# An antibody Fv against a fungal dynein light chain

The target is a dynein light chain from Basidiomycota. The binding site is a largely helical surface, rich in charged side chains, together with neighboring loops.

Target sequence: MSSEALNSPPATSALSSESSSNVRSLKPVIKNVDMSEDMQSETIEIAYDALEKFSVEKDMAGHVKRTMDQKFGPTWHAVVGQRYGSYVTHETKHFIYFYLGQMAFLLWRA

Starting antibody Fv: VH: QVQLKESGPGLVAPSQSLSITCTVSGFTHKFYQVNWVRQPPGKGLEWLGMIWYNGQTAYNSALKSRLSISKDNSKSQVFLKMNSLHTDDTARYYCARSYAGVMDYWGQGTTLTVSS VL: DIQMTQSPASLSASVGETVTITCRASGNIGDFLAWYQQKQGKSPQLLVYYADRLADGVPSRFSGSGSGTQYSLKINSLQPEDFGSYYCQHSYGTPRTFGGGTKLEIK

Backbone model:
Amino acid sequence: MSSEALNSPPATSALSSESSSNVRSLKPVIKNVDMSEDMQSETIEIAYDALEKFSVEKDMAGHVKRTMDQKFGPTWHAVVGQRYGSYVTHETKHFIYFYLGQMAFLLWRA
Amino acid sequence: QVQLKESGPGLVAPSQSLSITCTVSGFTHKFYQVNWVRQPPGKGLEWLGMIWYNGQTAYNSALKSRLSISKDNSKSQVFLKMNSLHTDDTARYYCARSYAGVMDYWGQGTTLTVSS
Amino acid sequence: DIQMTQSPASLSASVGETVTITCRASGNIGDFLAWYQQKQGKSPQLLVYYADRLADGVPSRFSGSGSGTQYSLKINSLQPEDFGSYYCQHSYGTPRTFGGGTKLEIK
Repeated sequence: MSSEALNSPPATSALSSESSSNVRSLKPVIKNVDMSEDMQSETIEIAYDALEKFSVEKDMAGHVKRTMDQKFGPTWHAVVGQRYGSYVTHETKHFIYFYLGQMAFLLWRA
Repeated sequence: QVQLKESGPGLVAPSQSLSITCTVSGFTHKFYQVNWVRQPPGKGLEWLGMIWYNGQTAYNSALKSRLSISKDNSKSQVFLKMNSLHTDDTARYYCARSYAGVMDYWGQGTTLTVSS
Repeated sequence: DIQMTQSPASLSASVGETVTITCRASGNIGDFLAWYQQKQGKSPQLLVYYADRLADGVPSRFSGSGSGTQYSLKINSLQPEDFGSYYCQHSYGTPRTFGGGTKLEIK
């Protein structure tokens, strides 16, 4: 099963506050998903942790990918950034594309 | 509450096989791993391998040709099998639950002695 | 595979002293490092995870630090119940590897 990630950032920009300690007040906006609800909840939590701990997208992606491997078994891949197009082939029930604020998280296992 | 308990044969002759069972209970998380760790007398901890909730496994590279980890979800049991035992395999064997790679609950361990 | 080099192998200290145990990883482990305490005759217990987060119920005199390949466990104001062995372990990938351990003896 191949899934396409929608590349539409949220309409509202929060550029004014990168130092906010309230990352968890950001509502997840799921753009495309093939993943159980239990796994979605844990995955979104990992993304919140990445936003709290890191300021560079590469470091967020690394943290998210490694934590997903630890929890759910390898091999996960992660792309983190504000705007990109994507097309990937993934293992059934192991794909999610979502936003927290302006940051897009694309995760899949293959 | 989370509990793990190991049971094994205690004493085994060299060249034979070991089978140890870890009985688990009280897990509140779906996405966990069970690890096997051993400790020879007076020595440090050695990670042997693990099994994820979905049955995927990973093993200590030096030992993987002799190791097999499996589970039976209906009995809440995880199994360690080790072939071709040597006296150096004498150790206390633990199972430990991990969540996101962190071993937060450990069994009491069971002692294996390999002696001719 | 990533190897963990732990030092010192043994350490003697008095109650009230501050001690530091170190671990070096053979490659970057991205803060995926835990510290375990093992008292004599007991199973290991988690002290610290993600390099610097204390497990529930662990006294605040314990602290973890470090990044990349270098990590430390610090015990402030050492207490009699702190004697035992300490191990680091990475969870950056598989295989997981432990450090060689540090035996802490109270003078």

All structures and binding effects here come from computation, not measurement. The prefixes H: and L: mark the antibody's heavy and light chains, each numbered sequentially; unprefixed residues belong to the target.

The starting design is the first running best. Its heavy chain covers the stretch from Gln70 to Pro74 and reaches Asp38, Met39, Glu42 and Arg109, while its light chain meets Lys53, His63, Arg66 and Gln70.

## Trial 1: H:Q56N/L:D31N/L:F32Y/L:T94F

How do these four swaps fare? The variant is predicted to bind much more weakly. Previously, H:Gln56 hydrogen-bonds to Arg109 and the Pro74 backbone, L:Asp31 pairs with Lys53, and L:Phe32 rests against His63, Arg66 and Gln70. The variant has no reliable docked structure, so no single cause can be identified.

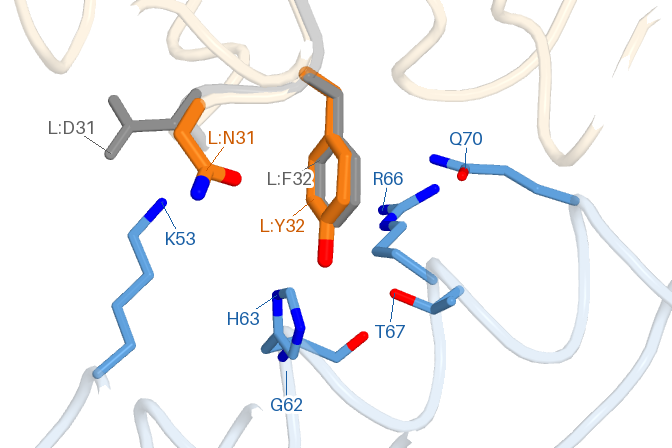
L:F32Y and L:D31N are overlaid on the earlier pose near Lys53, His63 and Arg66, with old side chains gray, new ones orange and target residues blue. Dashes in these pictures mark polar contacts in a single prediction; a bond that most other predictions lack is treated as absent in the text.

## Trial 2: H:G101L

What does a leucine do in heavy CDR3? It is predicted to strengthen binding. Glycine only grazes Gln70, whereas leucine packs against it, probably filling spare room. L:Arg96 gains hydrogen bonds to Gln70 as L:Phe32 and L:Ser91 lose their hold on it. This becomes the running best.

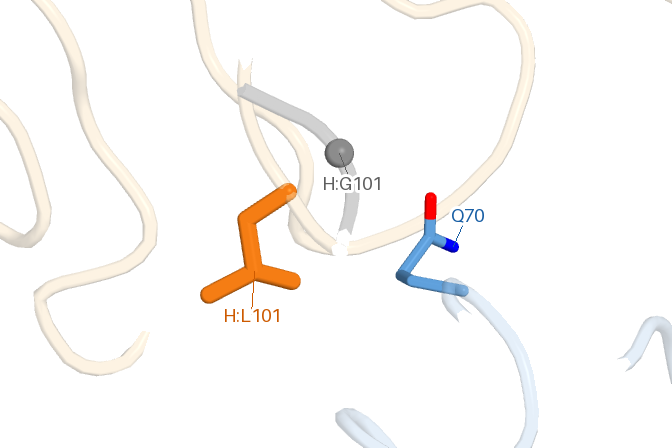
H:G101L is shown with Gln70.

## Trial 3: L:S91N/L:G93F

What follows from enlarging two light CDR3 residues? The predicted effect is negative. Both still only skim the target near Gln70, and H:Leu101 adds packing on Thr67, so the contacts leave the loss unexplained.

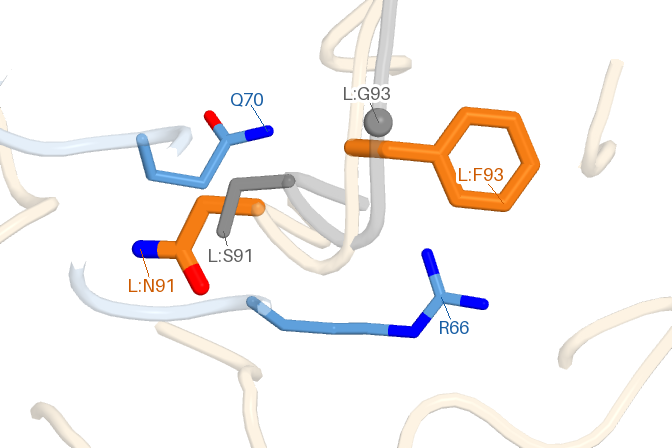
L:G93F and L:S91N are shown with Arg66 and Gln70.

## Trial 4: H:H29R/H:A100S/L:G30E/L:G93S

How does this more polar set perform? It is predicted to bind more tightly, and all four swaps carry forward. L:Glu30 forms a salt bridge with Arg66 where glycine made no lasting contact, and H:Ser100 sits closer against Lys71 than alanine did. The charge pairing is a plausible contributor, though no swap is isolated.

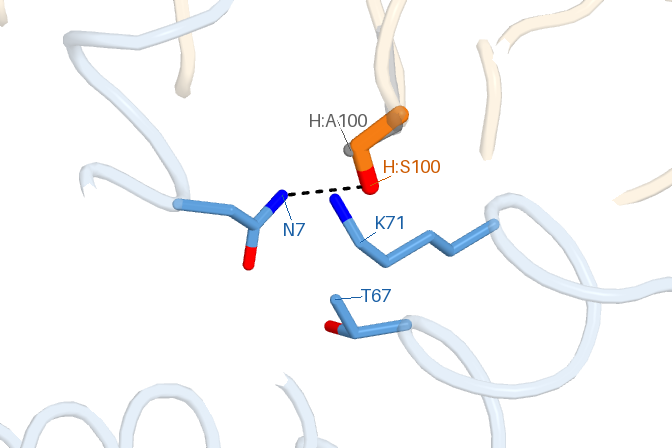
H:A100S is shown with Thr67 and Lys71, the old binder overlaid on the new pose.

## Trial 5: H:Y53Q/H:Y99W

What happens when two heavy-chain tyrosines are replaced? The pair is predicted to weaken binding. H:Gln53 gives up the ring's packing on Phe72. H:Trp99, lacking a hydroxyl, loses the hydrogen bond to Glu42, and the backbone bond to Lys71 goes too.

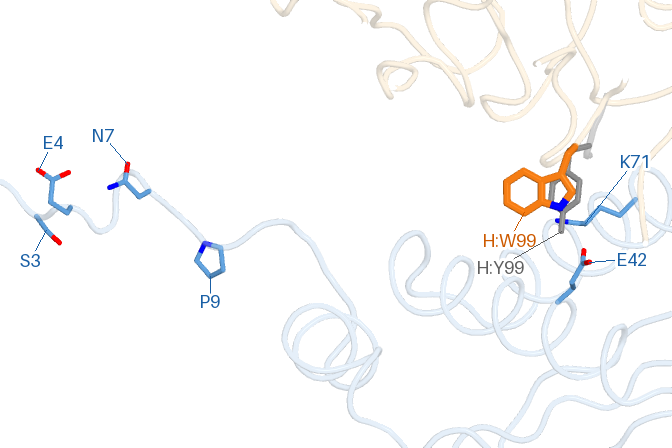
H:Y99W is shown with Glu42 and Lys71.

## Trial 6: H:Y105N/L:Y49L

And these two tyrosines? Predicted binding is about the same, and the running best stays. Neither position holds the target before or after, although L:Asp31 loses its salt bridge to Lys53.

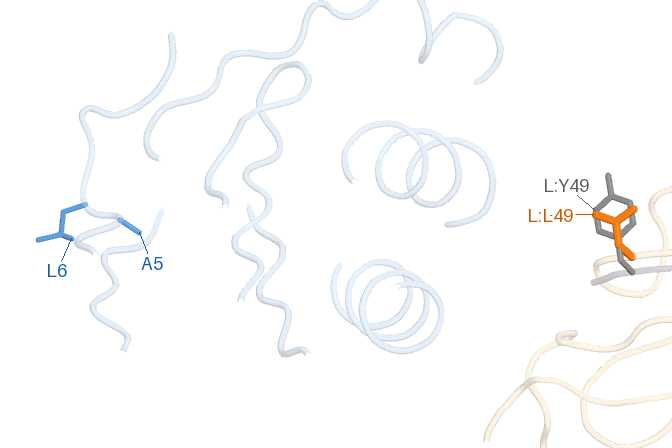
L:Y49L is shown with Ala5 and Leu6.

## Trial 7: H:Q56W/L:F32W/L:Y50P/L:D56F

What do three large aromatics and a proline bring? The variant is predicted to bind more weakly, and its pose moves. H:Trp56 trades hydrogen bonds to Pro74 and Arg109 for packing, while L:Pro50 abandons the tyrosine's contacts with Lys53 and His63. These losses may outweigh the wider reach of L:Trp32.

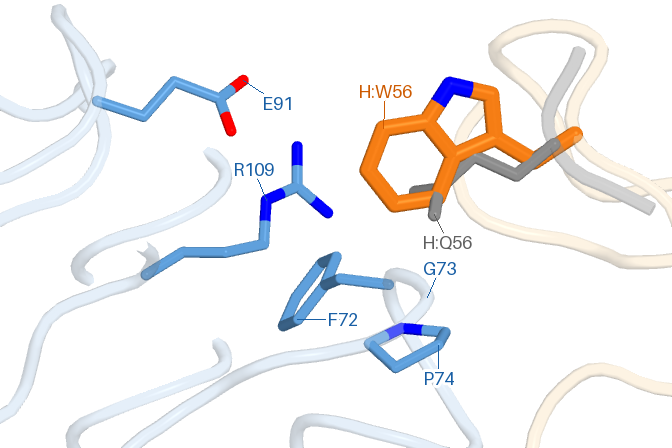
H:Q56W is shown with Gly73, Pro74 and Arg109.

## Trial 8: H:Y53S/L:S91G/L:Y92P/L:S93L

How does reworking light CDR3 along with one heavy CDR2 residue turn out? The predicted effect is strongly negative. L:Pro92 loses the tyrosine's hydrogen bond and packing with Arg66, and H:Ser53 no longer reaches Phe72. L:Leu93 does meet Arg66, but the antibody shifts and sheds further contacts.

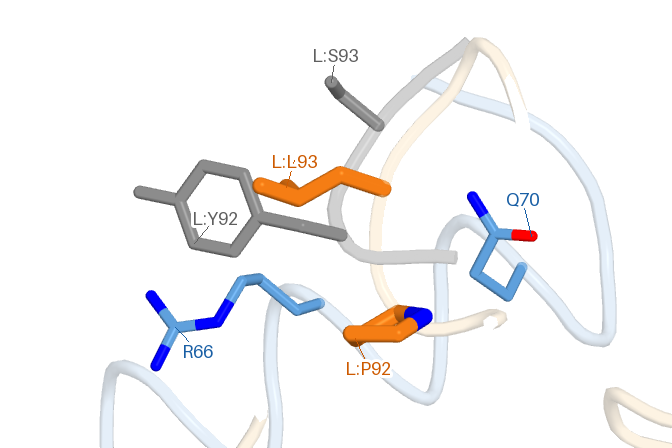
L:Y92P and L:S93L are shown with Arg66 and Gln70.

## Trial 9: L:Y92D

How does an acid compare with tyrosine here? This swap is predicted to weaken binding. Aspartate forms a salt bridge with Arg66, replacing a hydrogen bond and packing. With L:Glu30 already offering a negative charge, a ring against the arginine is probably worth more than another acid.

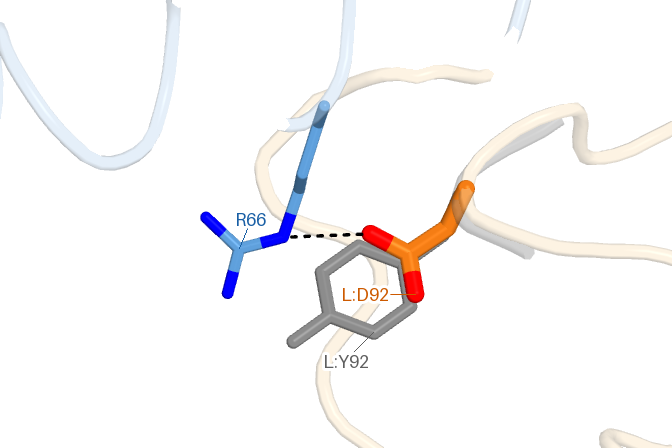
L:Y92D is shown with Arg66.

## Trial 10: H:S100R/L:S93T

What comes of enlarging two serines? Together they are predicted to weaken binding. H:Arg100 loses serine's packing on Lys71, perhaps through bulk or repulsion between like charges. L:Thr93 brushes Gln70 much as before.

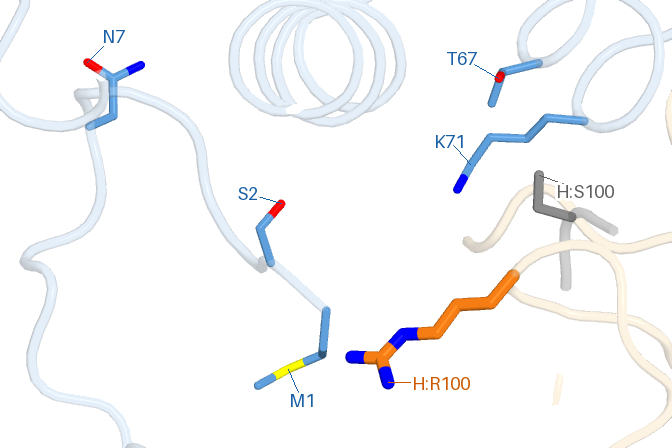
H:S100R is shown with Thr67 and Lys71.

## Trial 11: H:L101E/H:D104N/L:F32Y/L:Y92Q

Which way do these four polar replacements go? Their predicted effect is negative. H:Glu101 still packs on Gln70, and L:Tyr32 adds a hydrogen bond to Thr67. However, L:Gln92 loses the tyrosine's grip on Arg66 and the Lys53 salt bridge disappears; either could contribute.

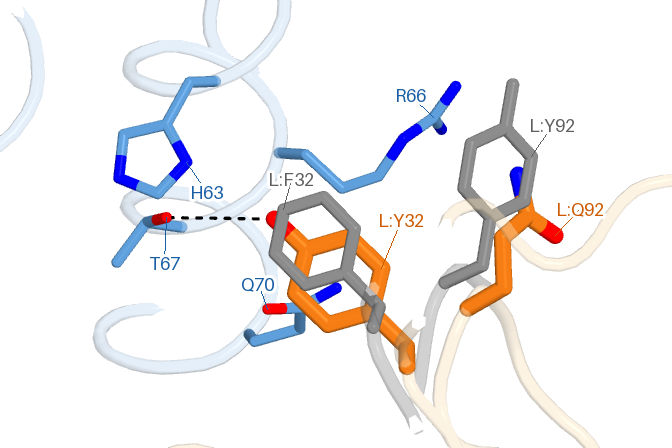
L:F32Y and L:Y92Q are shown with Arg66, Thr67 and Gln70.

## Trial 12: H:F31R

What does arginine do in heavy CDR1? The variant is predicted to bind more weakly. Phenylalanine packs on Asp38, Met39, Glu42 and Phe72. Arginine keeps Met39 and Phe72, forms a salt bridge with Asp38 and hydrogen-bonds to Ser36, but loses Glu42. This partly hydrophobic patch seems better served by a flat ring.

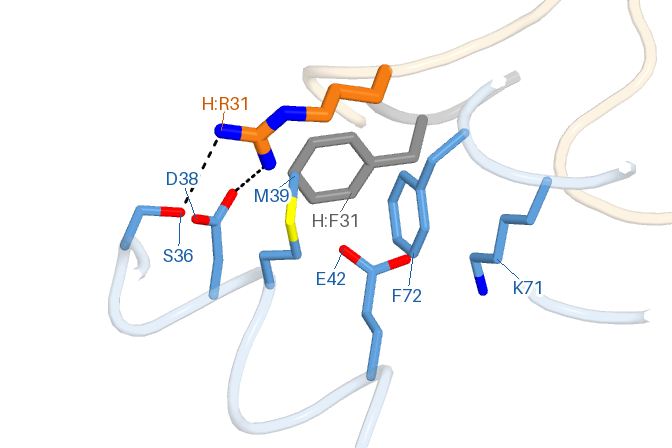
H:F31R is shown with Ser36, Asp38, Met39, Glu42 and Phe72.

## Trial 13: H:V102G/L:S91K

How do a glycine and a lysine affect the CDR3 loops? They are predicted to weaken binding. L:Lys91 gains a backbone hydrogen bond to Gln70, but L:Arg96 loses its bond there and H:Ser100 leaves Lys71. H:102 stays off the target, so any effect from it is probably indirect.

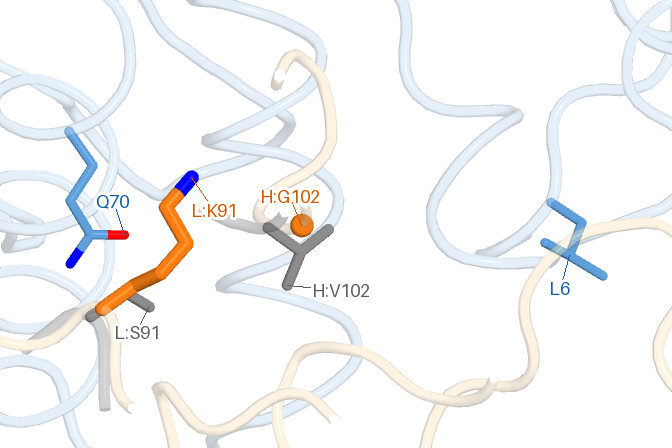
L:S91K and H:V102G are shown with Leu6 and Gln70.

## Trial 14: H:Q33N/H:L101T/H:D104R/L:R96N

What is the result of this combination? The design is predicted to bind more weakly. H:Asn33 preserves the bond to the Lys71 backbone, and H:Thr101 still packs on Gln70. The shorter L:Asn96 loses arginine's hydrogen bond to Gln70, one possible cause among several.

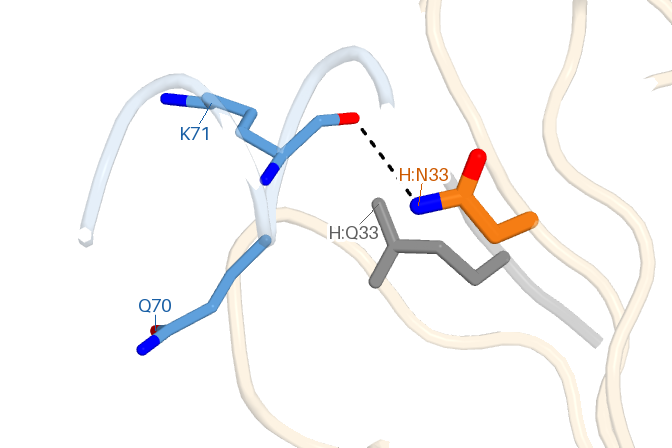
H:Q33N is shown with Gln70 and Lys71.

## Trial 15: L:Y49I

Does this framework swap matter? Predicted binding is essentially unchanged, and the swap is not kept. Neither side chain makes lasting contact with the target, consistent with the tolerance of leucine in trial 6.

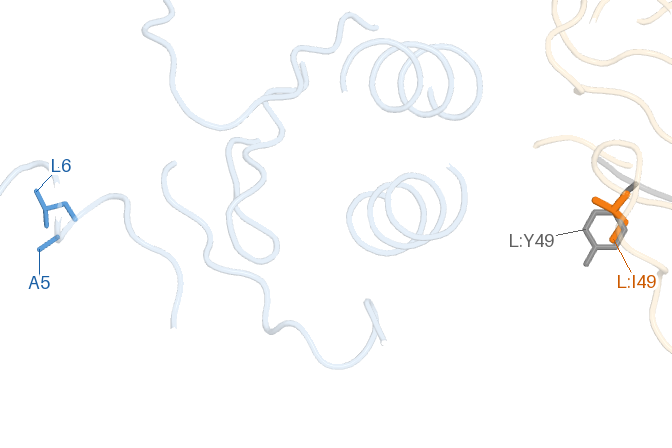
L:Y49I is shown with Ala5 and Leu6.

## Trial 16: H:R29H/H:Q33T/L:F32D/L:S93Q

Where do these four swaps lead? The predicted effect is negative. H:Thr33, probably too short, loses the bond to the Lys71 backbone. L:Asp32 exchanges ring packing on Arg66 for a salt bridge, echoing trial 9, though here the swap is not isolated.

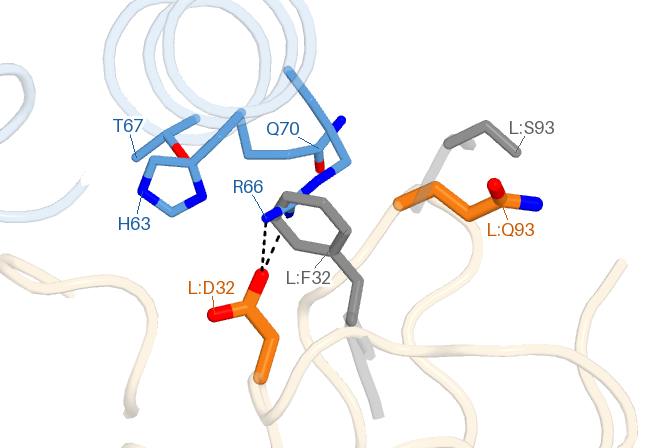
L:F32D and L:S93Q are shown with Arg66 and Gln70.

## Trial 17: H:R29K/H:V102A

What do two conservative swaps achieve? They are predicted to strengthen binding, giving a new running best. Neither residue holds the target before or after. Elsewhere, H:Leu101 gains packing on Lys71 and L:Glu30 a hydrogen bond to His63, while contacts from H:Phe31, H:Gln56 and H:Ser100 lapse. A subtle loop adjustment is possible, but the contacts do not settle the cause.

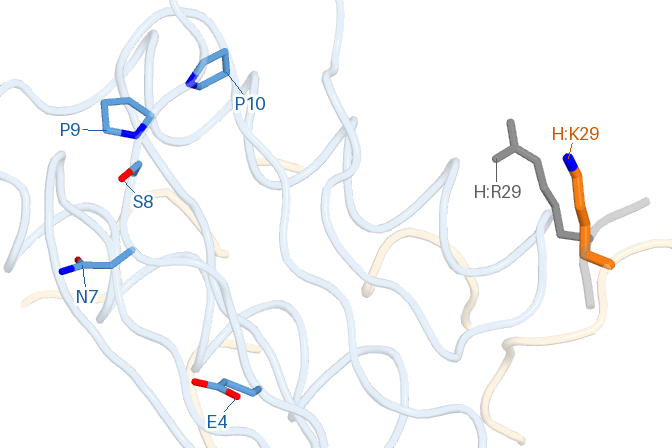
H:R29K is shown with Glu4, Asn7 and Pro9.

## Trial 18: H:W52N/L:T94Y

What if one aromatic is removed and another added? The variant is predicted to bind far more weakly, with no dependable pose. H:Trp52 had hydrogen-bonded to the Gln70 backbone and covered Gln70, Phe72, Gly73 and Pro74, whereas L:Thr94 only grazed Gln70. Losing the indole may be responsible, but so may crowding at L:94, which also becomes aromatic in trial 1.

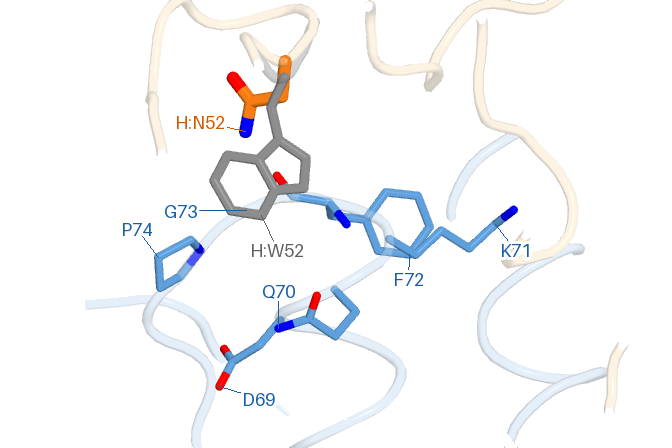
H:W52N is overlaid on the earlier pose beside Gln70, Phe72, Gly73 and Pro74.

## The final design and what the target favors

The best design overall comes from trial 17 and carries H:H29K/H:A100S/H:G101L/H:V102A/L:G30E/L:G93S. It is predicted to bind much more tightly than the start, with a confidently modelled interface.

Final sequence: VH: QVQLKESGPGLVAPSQSLSITCTVSGFTKKFYQVNWVRQPPGKGLEWLGMIWYNGQTAYNSALKSRLSISKDNSKSQVFLKMNSLHTDDTARYYCARSYSLAMDYWGQGTTLTVSS VL: DIQMTQSPASLSASVGETVTITCRASGNIEDFLAWYQQKQGKSPQLLVYYADRLADGVPSRFSGSGSGTQYSLKINSLQPEDFGSYYCQHSYSTPRTFGGGTKLEIK

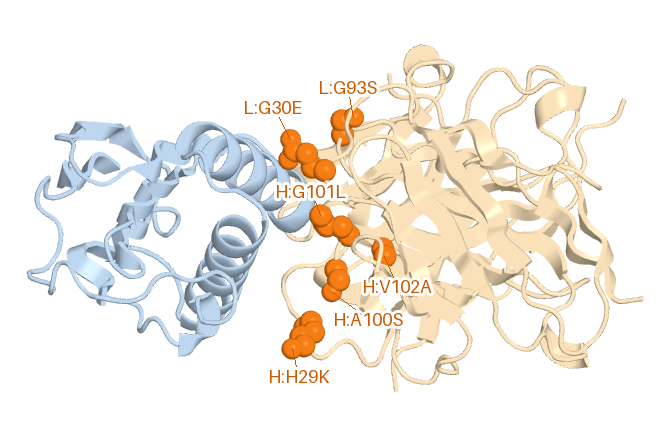
The final complex is shown with the target pale blue, the binder pale orange and side chains that differ from the start as orange spheres.

The predictions favor close cover of the stretch from Gln70 to Pro74. Leucine at H:101 packs on Gln70 and Lys71, and is the only swap with a predicted gain on its own. H:Trp52 and H:Tyr53 supply aromatic surface around Phe72, while H:Gln33, H:Gln56, H:Tyr99 and L:Arg96 supply hydrogen bonds, many to the target's backbone.

On the flanks, they favor rings at H:31, against Met39 and Phe72, and at L:32 and L:92, against Arg66. Acids at L:30 and L:31 complement Arg66 and Lys53, while L:49 tolerates leucine or isoleucine.

The clearest thing to avoid is trading a well-packed ring for a salt bridge, as at H:31 and L:92. Combined swaps also suggest caution with bulky residues at H:100, L:91 and L:94, and with replacing H:Trp52.